# A two-helix minibinder against a type I restriction modification DNA specificity domain protein

## Sequences and site

The target was a bacterial Type I restriction modification DNA specificity domain protein; the sequence shown may be one domain of it.

Target: MERCKISKKITYIDIHSSRLESDILPLLKNEVFHVTSVENLCQILKDGKVISNADKKFKYSYSQSENSYGRKRGYICLFDLRNKEEDIIYDTLDKYYFLHPTQFQNKVVYLILKKELYCNLIENGAARTEVGYREVYIPYTEVWCPDEILLENIKKIIITRIYQ

Starting minibinder, 91 residues: SEIARALAEIYQLMDRIWDNMGRFSPERAEQAKEVFREFRKSFLEYYARLHELRERAAAGEDVEEEARELKREYLELLREIIRKLREILAQ

Here is the predicted structure of the unmutated complex.
Amino acid sequence: MERCKISKKITYIDIHSSRLESDILPLLKNEVFHVTSVENLCQILKDGKVISNADKKFKYSYSQSENSYGRKRGYICLFDLRNKEEDIIYDTLDKYYFLHPTQFQNKVVYLILKKELYCNLIENGAARTEVGYREVYIPYTEVWCPDEILLENIKKIIITRIYQ
Amino acid sequence: SEIARALAEIYQLMDRIWDNMGRFSPERAEQAKEVFREFRKSFLEYYARLHELRERAAAGEDVEEEARELKREYLELLREIIRKLREILAQ
């Protein structure tokens, strides 16, 4: 992928923390996306791809759970907001804090996937069937990519700075 | 700061609960989710009130005492959330 093509995909947004959900969710609605840090984005741009965090190379994630479905299997965690009701989206936010800034997390990056990658994803229902409903709680928005994601399969990069 | 330490502890407790959620009774799991929702809403409310104080300060008001009281109230709420999360893990 050409470098100038990547720069055209990047959007910077300053979002006030009092309006975080109302300002960012419309940009993510009906998309499938990966959430990461600015530090991880720098490495992703250098590598030309997204890889899983199985070896803890990317320490600043939205959750530090050791038992996550994707982390145990070396998959890339994604959120699928296509055709999801608001209560399902809010249930996800109750578990995953990426929209809730703290003194430690005021910059958040969203990598929005091209639709061509959708057929390669592990579906939420398949994961739930594999692990059984009661062993691991998996929000209904979560899906996974078992392979690396090349930057050419990212259609948009949203870099947010959350201010207070 | 005390708020930052309370937030860090809440995140650690929530991760432990999510890791063990499959072992909870349905009632205990629902209690945990209610506390998670309380935490998310309190976070949004705190920052909305902080923004309101900053706007008043920019307009020339002296808001220092109100800001200290807001932080104290939030810290007390965060400590209550920690207590609830610890009780959930203890059962």
């Amino acid at each position: 992928m050409e470098r100038c093509k990547i720069s055209k995909k990047i959007t910077y947004i300053d979002i006030h923390s009092s309006r975080l959900e109302s300002d960012i969710l419309p940009l993510l609605k009906n998309e499938v996306f990966h959430v990461t840090s600015v530090e991880n984005l720098c490495q992703i741009l250098k590598d030309g791809k997204v890889i899983s965090n199985a070896d803890k190379k990317f320490k600043y994630s939205y959750s530090q759970s050791e038992n996550s479905y994707g982390r145990k299997r070396g998959y890339i965690c994604l959120f699928d907001l296509r055709n999801k009701e608001e209560d399902i989206i809010y249930d996800t936010l109750d578990k995953y804090y990426f929209l809730h800034p703290t003194q430690f997390q005021n910059k958040v990056v969203y990598l929005i996937l091209k639709k061509e990658l959708y057929c390669n994803l592990i579906e939420n229902g398949a994961a739930r069937t594999e692990v059984g409903y009661r062993e691991v709680y998996i929000p209904y928005t979560e899906v996974w990519c078992p392979d690396e994601i090349l930057l050419e399969n990212i259609k948009k990069i949203i870099i947010t700075r959350i201010y207070q | 700061s005390e708020i930052a330490r309370a937030l860090a502890e809440i995140y650690q407790l929530m991760d432990r609960i999510w890791d063990n959620m499959g072992r909870f009774s349905p009632e205990r799991a629902e209690q945990a989710k209610e506390v998670f929702r309380e935490f998310r809403k309190s976070f949004l409310e705190y920052y909305a009130r902080l923004h309101e104080l900053r706007e008043r300060a920019a307009a020339g008001e002296d808001v220092e005492e109100e800001a200290r009281e807001l932080k104290r109230e939030y810290l007390e709420l965060l400590r209550e959330i920690i207590r609830k999360l610890r009780e959930i893990l203890a059962q």

Every structure and every binding effect described here was computed, not measured in a laboratory.

The binder faced the target with two helices. On the target, the site combined a stretch from His16 to Glu21, a helical segment from Tyr90 to Lys95, the loops around Tyr97 to Phe104 and Tyr133 to Tyr137, and Gln164. The surface was mixed: acidic at Glu21, Asp91 and Asp94, aromatic at Tyr97, Phe104 and Tyr137, and polar around Ser17, Ser18 and Ser65.

In the starting model, helix 1 of the binder placed Trp18 and Met21 against the target's Tyr137, while Asp15 and Asp19 made hydrogen bonds in the Gln64–Ser65 loop. Helix 2 set Arg37 and Arg40 against the acidic residues, Phe43 against the 100–102 loop, and Tyr47, His51 and Arg54 near His16, Ser17 and Gln164. Each mutant below was made from the parent sequence of the moment, which at first was the starting design.

## The start of helix 1 and the outer turns of helix 2

The first mutant carried A4Q, near the beginning of the binder's helix 1. This substitution was predicted to leave binding about unchanged, so the starting design remained the parent sequence. Ala4 had no steady contact with the target, and neither did Gln4. The longer, polar side chain probably stayed largely in solvent, where it had little to gain or lose.

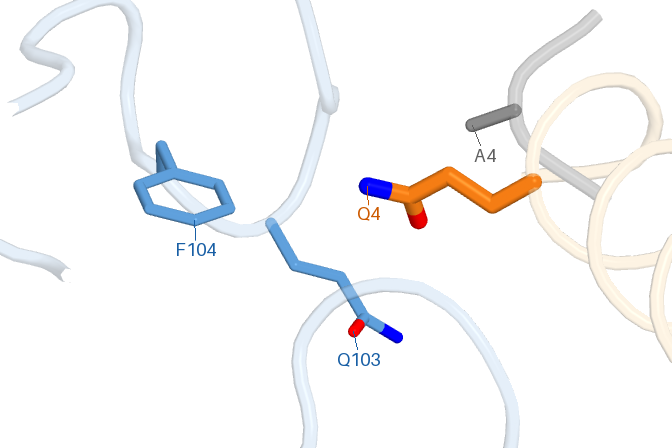
A4Q at the start of the binder's helix 1, with the old side chain in gray, the new one in orange and the target's Gln103 and Phe104 in blue. These views use one predicted model apiece and draw its polar contacts as dashes; the discussion ignores those that don't recur across predictions.

A48G/H51Y changed two positions on helix 2 together. Binding was predicted to stay level, and the parent sequence was kept. Residue 48 made only a marginal contact with the target's Ser18, before and after. His51 had both hydrogen-bonded to and packed against the target's His16; Tyr51 kept the packing but not the hydrogen bond. The retained ring contact may have made up for that loss, although the paired substitutions could also have masked small opposing effects.

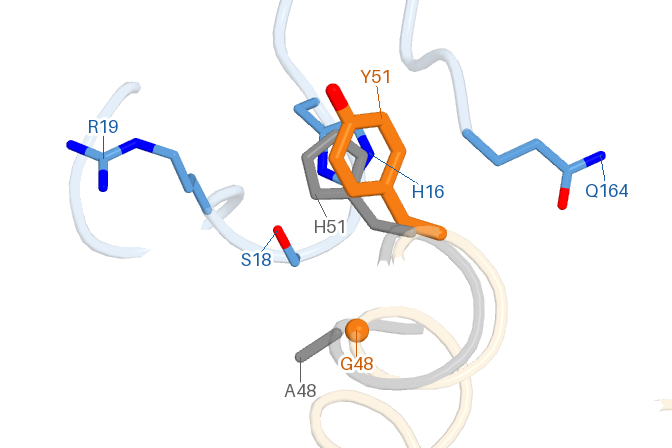
A48G/H51Y on helix 2, beside the target's His16, Ser18, Arg19 and Gln164.

Position 44, on the same helix, was tested with L44I. The mutant was predicted to bind about as well as its parent, which stayed in place. Leu44 had packed against the target's Glu21, and Ile44 touched both Ser18 and Glu21. Elsewhere, the binder's Tyr11 gained a hydrogen bond to the target's Thr102. Since Leu and Ile are similar in size and both nonpolar, the exchange probably altered little of substance.

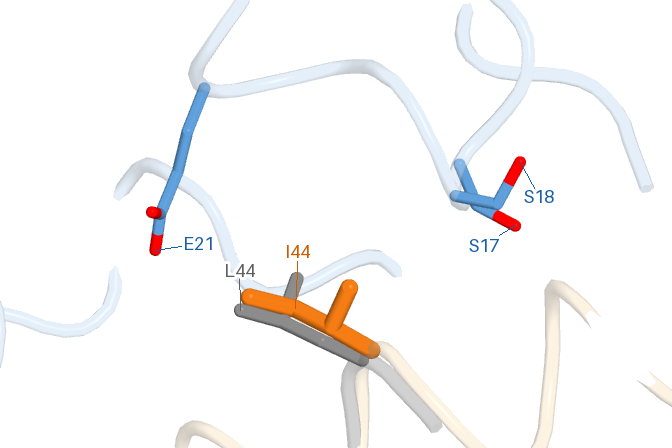
L44I on helix 2, facing the target's Ser17, Ser18 and Glu21.

## The acidic patch, the Gln164 edge and the Ser65 loop

R37N replaced a charged side chain in helix 2 with a shorter, neutral one. It was predicted to weaken binding severely, and the substitution was not carried forward. Arg37 had formed a salt bridge with the target's Asp94. Asn cannot supply that positive charge, which is a likely reason for the loss, and Arg40, which also paired with Asp94, evidently did not compensate. The mutant's placement on the target was not predicted dependably, so its new contacts could not be read.

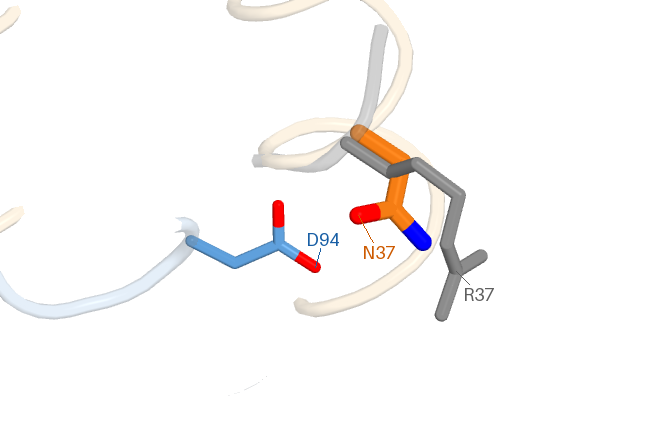
R37N laid onto the parent's pose, near the target's Asp94.

Farther along helix 2, Y47F removed a single hydroxyl group. No real change in binding was predicted, and the parent sequence stood. Both Tyr47 and Phe47 packed against the target's Ser17 and Gln164. The hydroxyl had made no recorded hydrogen bond to the target, so its removal probably cost little.

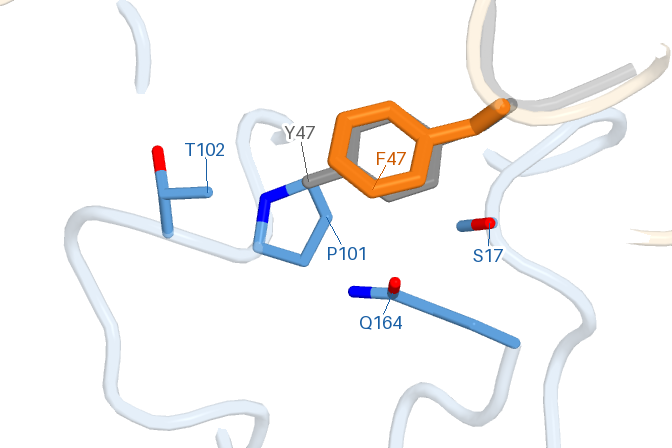
Y47F on helix 2, with the target's Ser17, Pro101, Thr102 and Gln164.

On helix 1, D19S was predicted to weaken binding plainly, and Asp19 was retained. Asp19 had hydrogen-bonded to the target's Ser65 and packed against Asn67. Serine is also polar, but it is smaller and uncharged, so it may not have replaced both interactions. The model gave no trustworthy placement for this mutant, leaving its actual contacts uncertain.

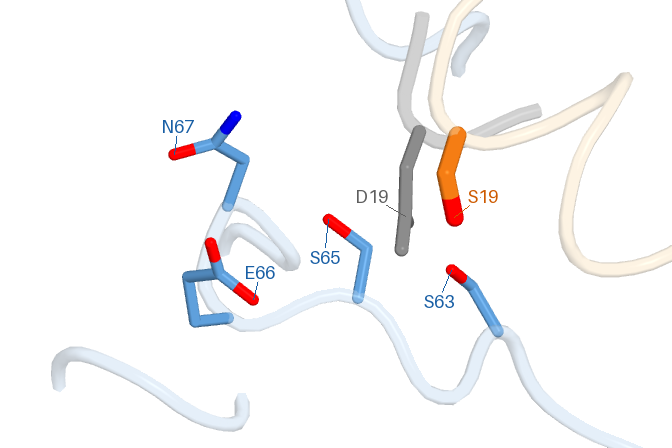
D19S on helix 1, facing the target's Ser63, Ser65, Glu66 and Asn67.

## Trp18 and the loop facing residue 43

W18D exchanged the large aromatic residue in the middle of helix 1 for a small acid. Binding was predicted to weaken severely, so Trp18 stayed. Its side chain had packed against the target's Lys95 and Tyr137. Aspartate could in principle attract Lys95, but it lacks the broad nonpolar surface that Trp18 had offered, and that loss probably mattered more. No reliable bound arrangement emerged for the mutant.

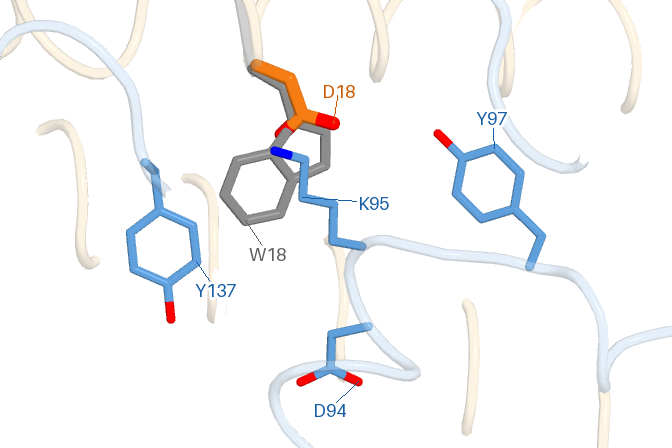
W18D laid onto the parent's pose, near the target's Asp94, Lys95, Tyr97 and Tyr137.

F43D made a similar exchange on helix 2, and it too was predicted to weaken binding by a large margin. The parent sequence was unchanged. Phe43 had packed against the target's His100 and Thr102. Aspartate is smaller and charged, so it was probably a poor replacement for a nonpolar side chain resting on this loop. Its own contacts remained unknown, because the predicted pose was unreliable.

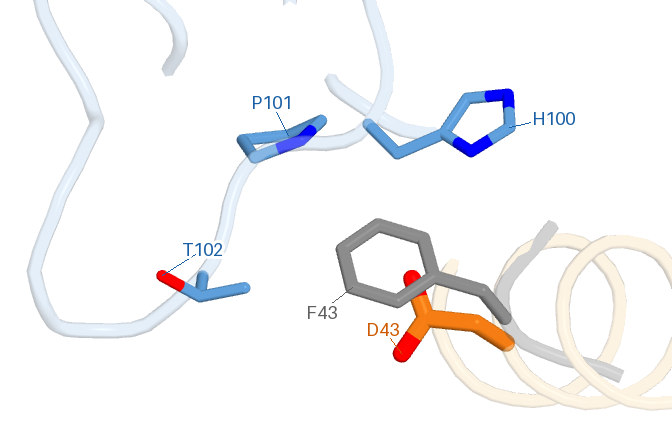
F43D laid onto the parent's pose, beside the target's His100, Pro101 and Thr102.

W18R returned to the middle of helix 1 with a long, positively charged side chain. This substitution was also predicted to weaken binding severely, and Trp18 was kept again. The contacts at stake were the same, with the target's Lys95 and Tyr137. Arginine has more reach than aspartate and the opposite charge, yet both substitutions failed in the predictions. What they shared was the loss of the large aromatic surface, the simplest explanation for both results. Here too, the mutant's position on the target was unresolved.

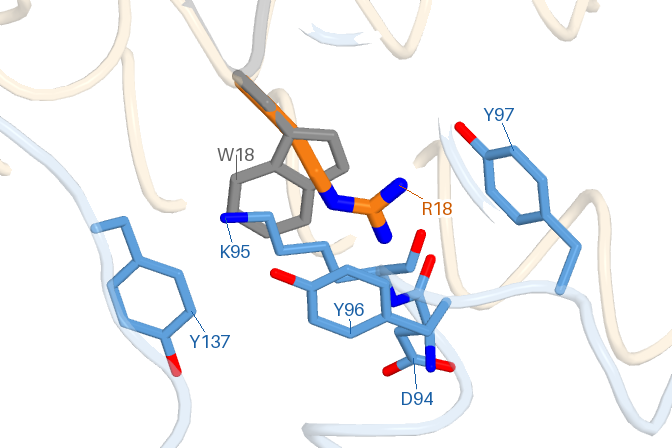
W18R laid onto the parent's pose, with the target's Asp94, Lys95, Tyr96, Tyr97 and Tyr137.

## The outer end of helix 2 and position 44

R54Y lay toward the far end of the binding stretch of helix 2. Predicted binding was about the same, and the starting design was still the parent sequence. The Arg54 side chain had hydrogen-bonded to the backbone of the target's Gln164 and packed against that residue; Tyr54 kept only the packing. Tyr11 of the binder also gained a hydrogen bond to the target's Thr102. The continued contact with Gln164 may have been enough to hold binding level.

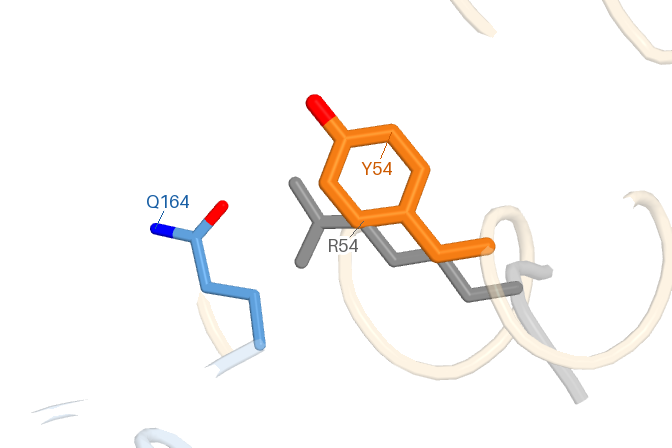
R54Y on helix 2, next to the target's Gln164.

L44F put an aromatic ring where the binder had Leu44. It was predicted to strengthen binding, and L44F entered the parent sequence. Leu44 had packed against the target's Glu21, while Phe44 packed against Ser18 and Glu21. Ile44 had reached the same pair without a predicted gain, so those two contacts alone do not account for the result; the larger aromatic surface may have helped. Other contacts shifted as well: Trp18 now packed against the target's Asp94 and Lys33 hydrogen-bonded to Tyr137, while Arg40 lost its packing on Leu93 and Arg54 its packing on Gln164.

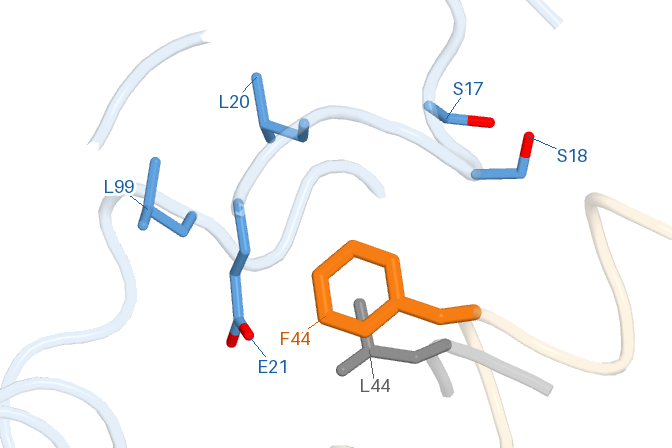
L44F on helix 2, among the target's Ser17, Ser18, Leu20, Glu21 and Leu99.

## Met14 and the His100–Pro101 loop

M14E, on helix 1, was tested in the parent sequence carrying Phe44. It was predicted to weaken binding severely and was dropped. Met14 had packed against the target's Tyr97. Glutamate brings a negative charge in place of a nonpolar side chain, probably a poor exchange against an aromatic ring. The model could not place the mutant with confidence, so no replacement contact could be assigned.

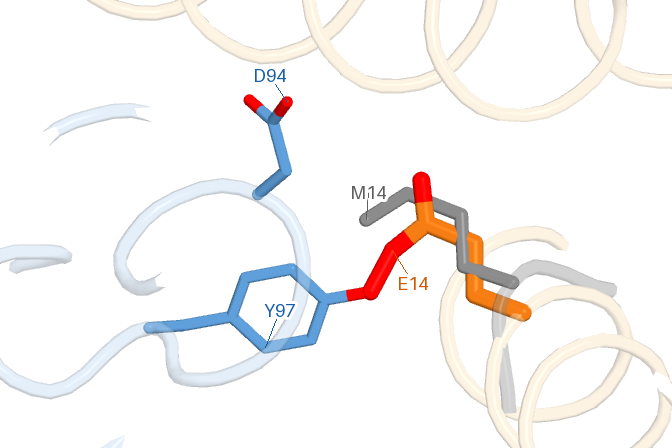
M14E on helix 1, facing the target's Asp94 and Tyr97.

At position 43, F43M exchanged one nonpolar side chain for another. This mutant was predicted to strengthen binding, and Met43 joined Phe44 in the parent sequence. In that parent, Phe43 had packed against the target's His100 and Pro101, and Met43 packed against the same two residues. Lys33 moved its packing from the target's Tyr137 to Asp91. The contacts do not clearly explain the gain, though they do show that an aromatic ring was not required here.

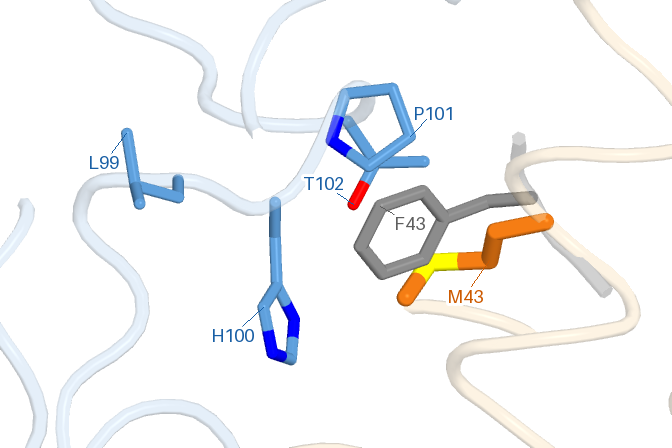
F43M on helix 2, beside the target's Leu99, His100, Pro101 and Thr102.

## The Ser17–Ser18 edge and Lys33

Y47T/R54Q shortened two side chains on helix 2 at once. Together they were predicted to strengthen binding, and both were carried forward. Tyr47 had packed against the target's Ser18, Pro101 and Gln164; Thr47 packed against Ser17, Ser18 and Pro101. Gln54 lost the hydrogen bond Arg54 had made to the backbone of Gln164 and kept only slight contact with His16 and Gln164. Tyr11 gained packing on the target's Phe104, while Lys33 lost its packing on Asp91. Thr47 may have suited the small serines, but neither substitution was tested alone in this parent, so the gain belongs to the pair.

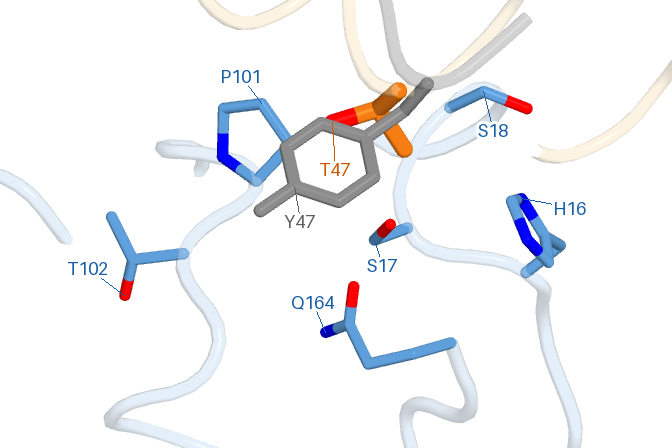
Y47T, from the Y47T/R54Q mutant, near the target's His16, Ser17, Ser18, Pro101, Thr102 and Gln164.

K33R kept a positive charge on helix 2 and was predicted to leave binding essentially level; Lys33 was retained. Lys33 had formed a salt bridge with the target's Asp91, and had both hydrogen-bonded to and packed against Tyr137. Arg33 kept the salt bridge but neither contact with Tyr137. The preserved charge pairing probably explains why so little changed.

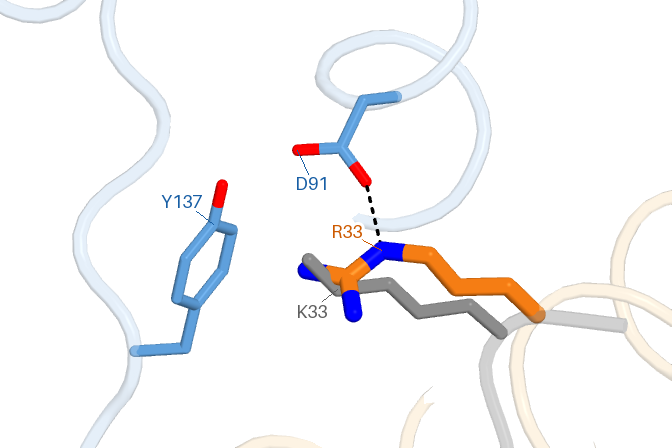
K33R on helix 2, facing the target's Asp91 and Tyr137.

## The final complex

The best design combined F43M, L44F, Y47T and R54Q, and was predicted to bind far more strongly than the starting design.

Final minibinder: SEIARALAEIYQLMDRIWDNMGRFSPERAEQAKEVFREFRKSMFEYTARLHELQERAAAGEDVEEEARELKREYLELLREIIRKLREILAQ

Its modelled interface was confident. Ala4, Leu7 and Tyr11 of the binder packed against the target's Phe104, and Trp18 covered Asp94, Lys95 and Tyr137. On helix 2, Lys33 and Arg40 formed salt bridges with the acidic residues, while Met43, Phe44 and Thr47 all packed against Pro101.

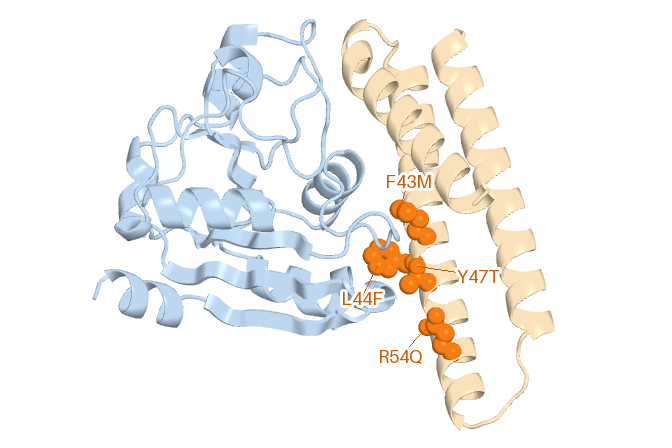
The whole final complex, with the target in pale blue, the binder in pale orange and the side chains that differ from the start as orange spheres.

## What this target wants from a binder

The predictions favored a nonpolar core on helix 1. Position 18 called for a large aromatic residue: Trp18 covered Lys95 and Tyr137, and neither acid nor base could replace it. Position 14 favored nonpolar Met against Tyr97 over Glu. Asp19 was preferred to Ser beside Ser65.

On helix 2, basic side chains suited the target's acidic patch. Lys and Arg served equally at position 33, opposite Asp91. Arg37 mattered in the starting design, although its contact with Asp94 was not among those listed for the final model. Arg40 bridged Glu21 and Asp94 but was never varied.

Position 43 favored a nonpolar side chain against His100 and Pro101, with Met ahead of Phe and Asp strongly disfavored. Position 44 favored Phe over Leu, while Ile brought no gain. Thr47 with Gln54 worked well as a pair, but their separate contributions remain unknown. Position 4 tolerated Gln, and the hydrogen bond from residue 51 to His16 seemed dispensable, with the caution that A48G accompanied its loss.

The main things to avoid were charges in place of the nonpolar residues at 14, 18 and 43, and the loss of positive charge at 37.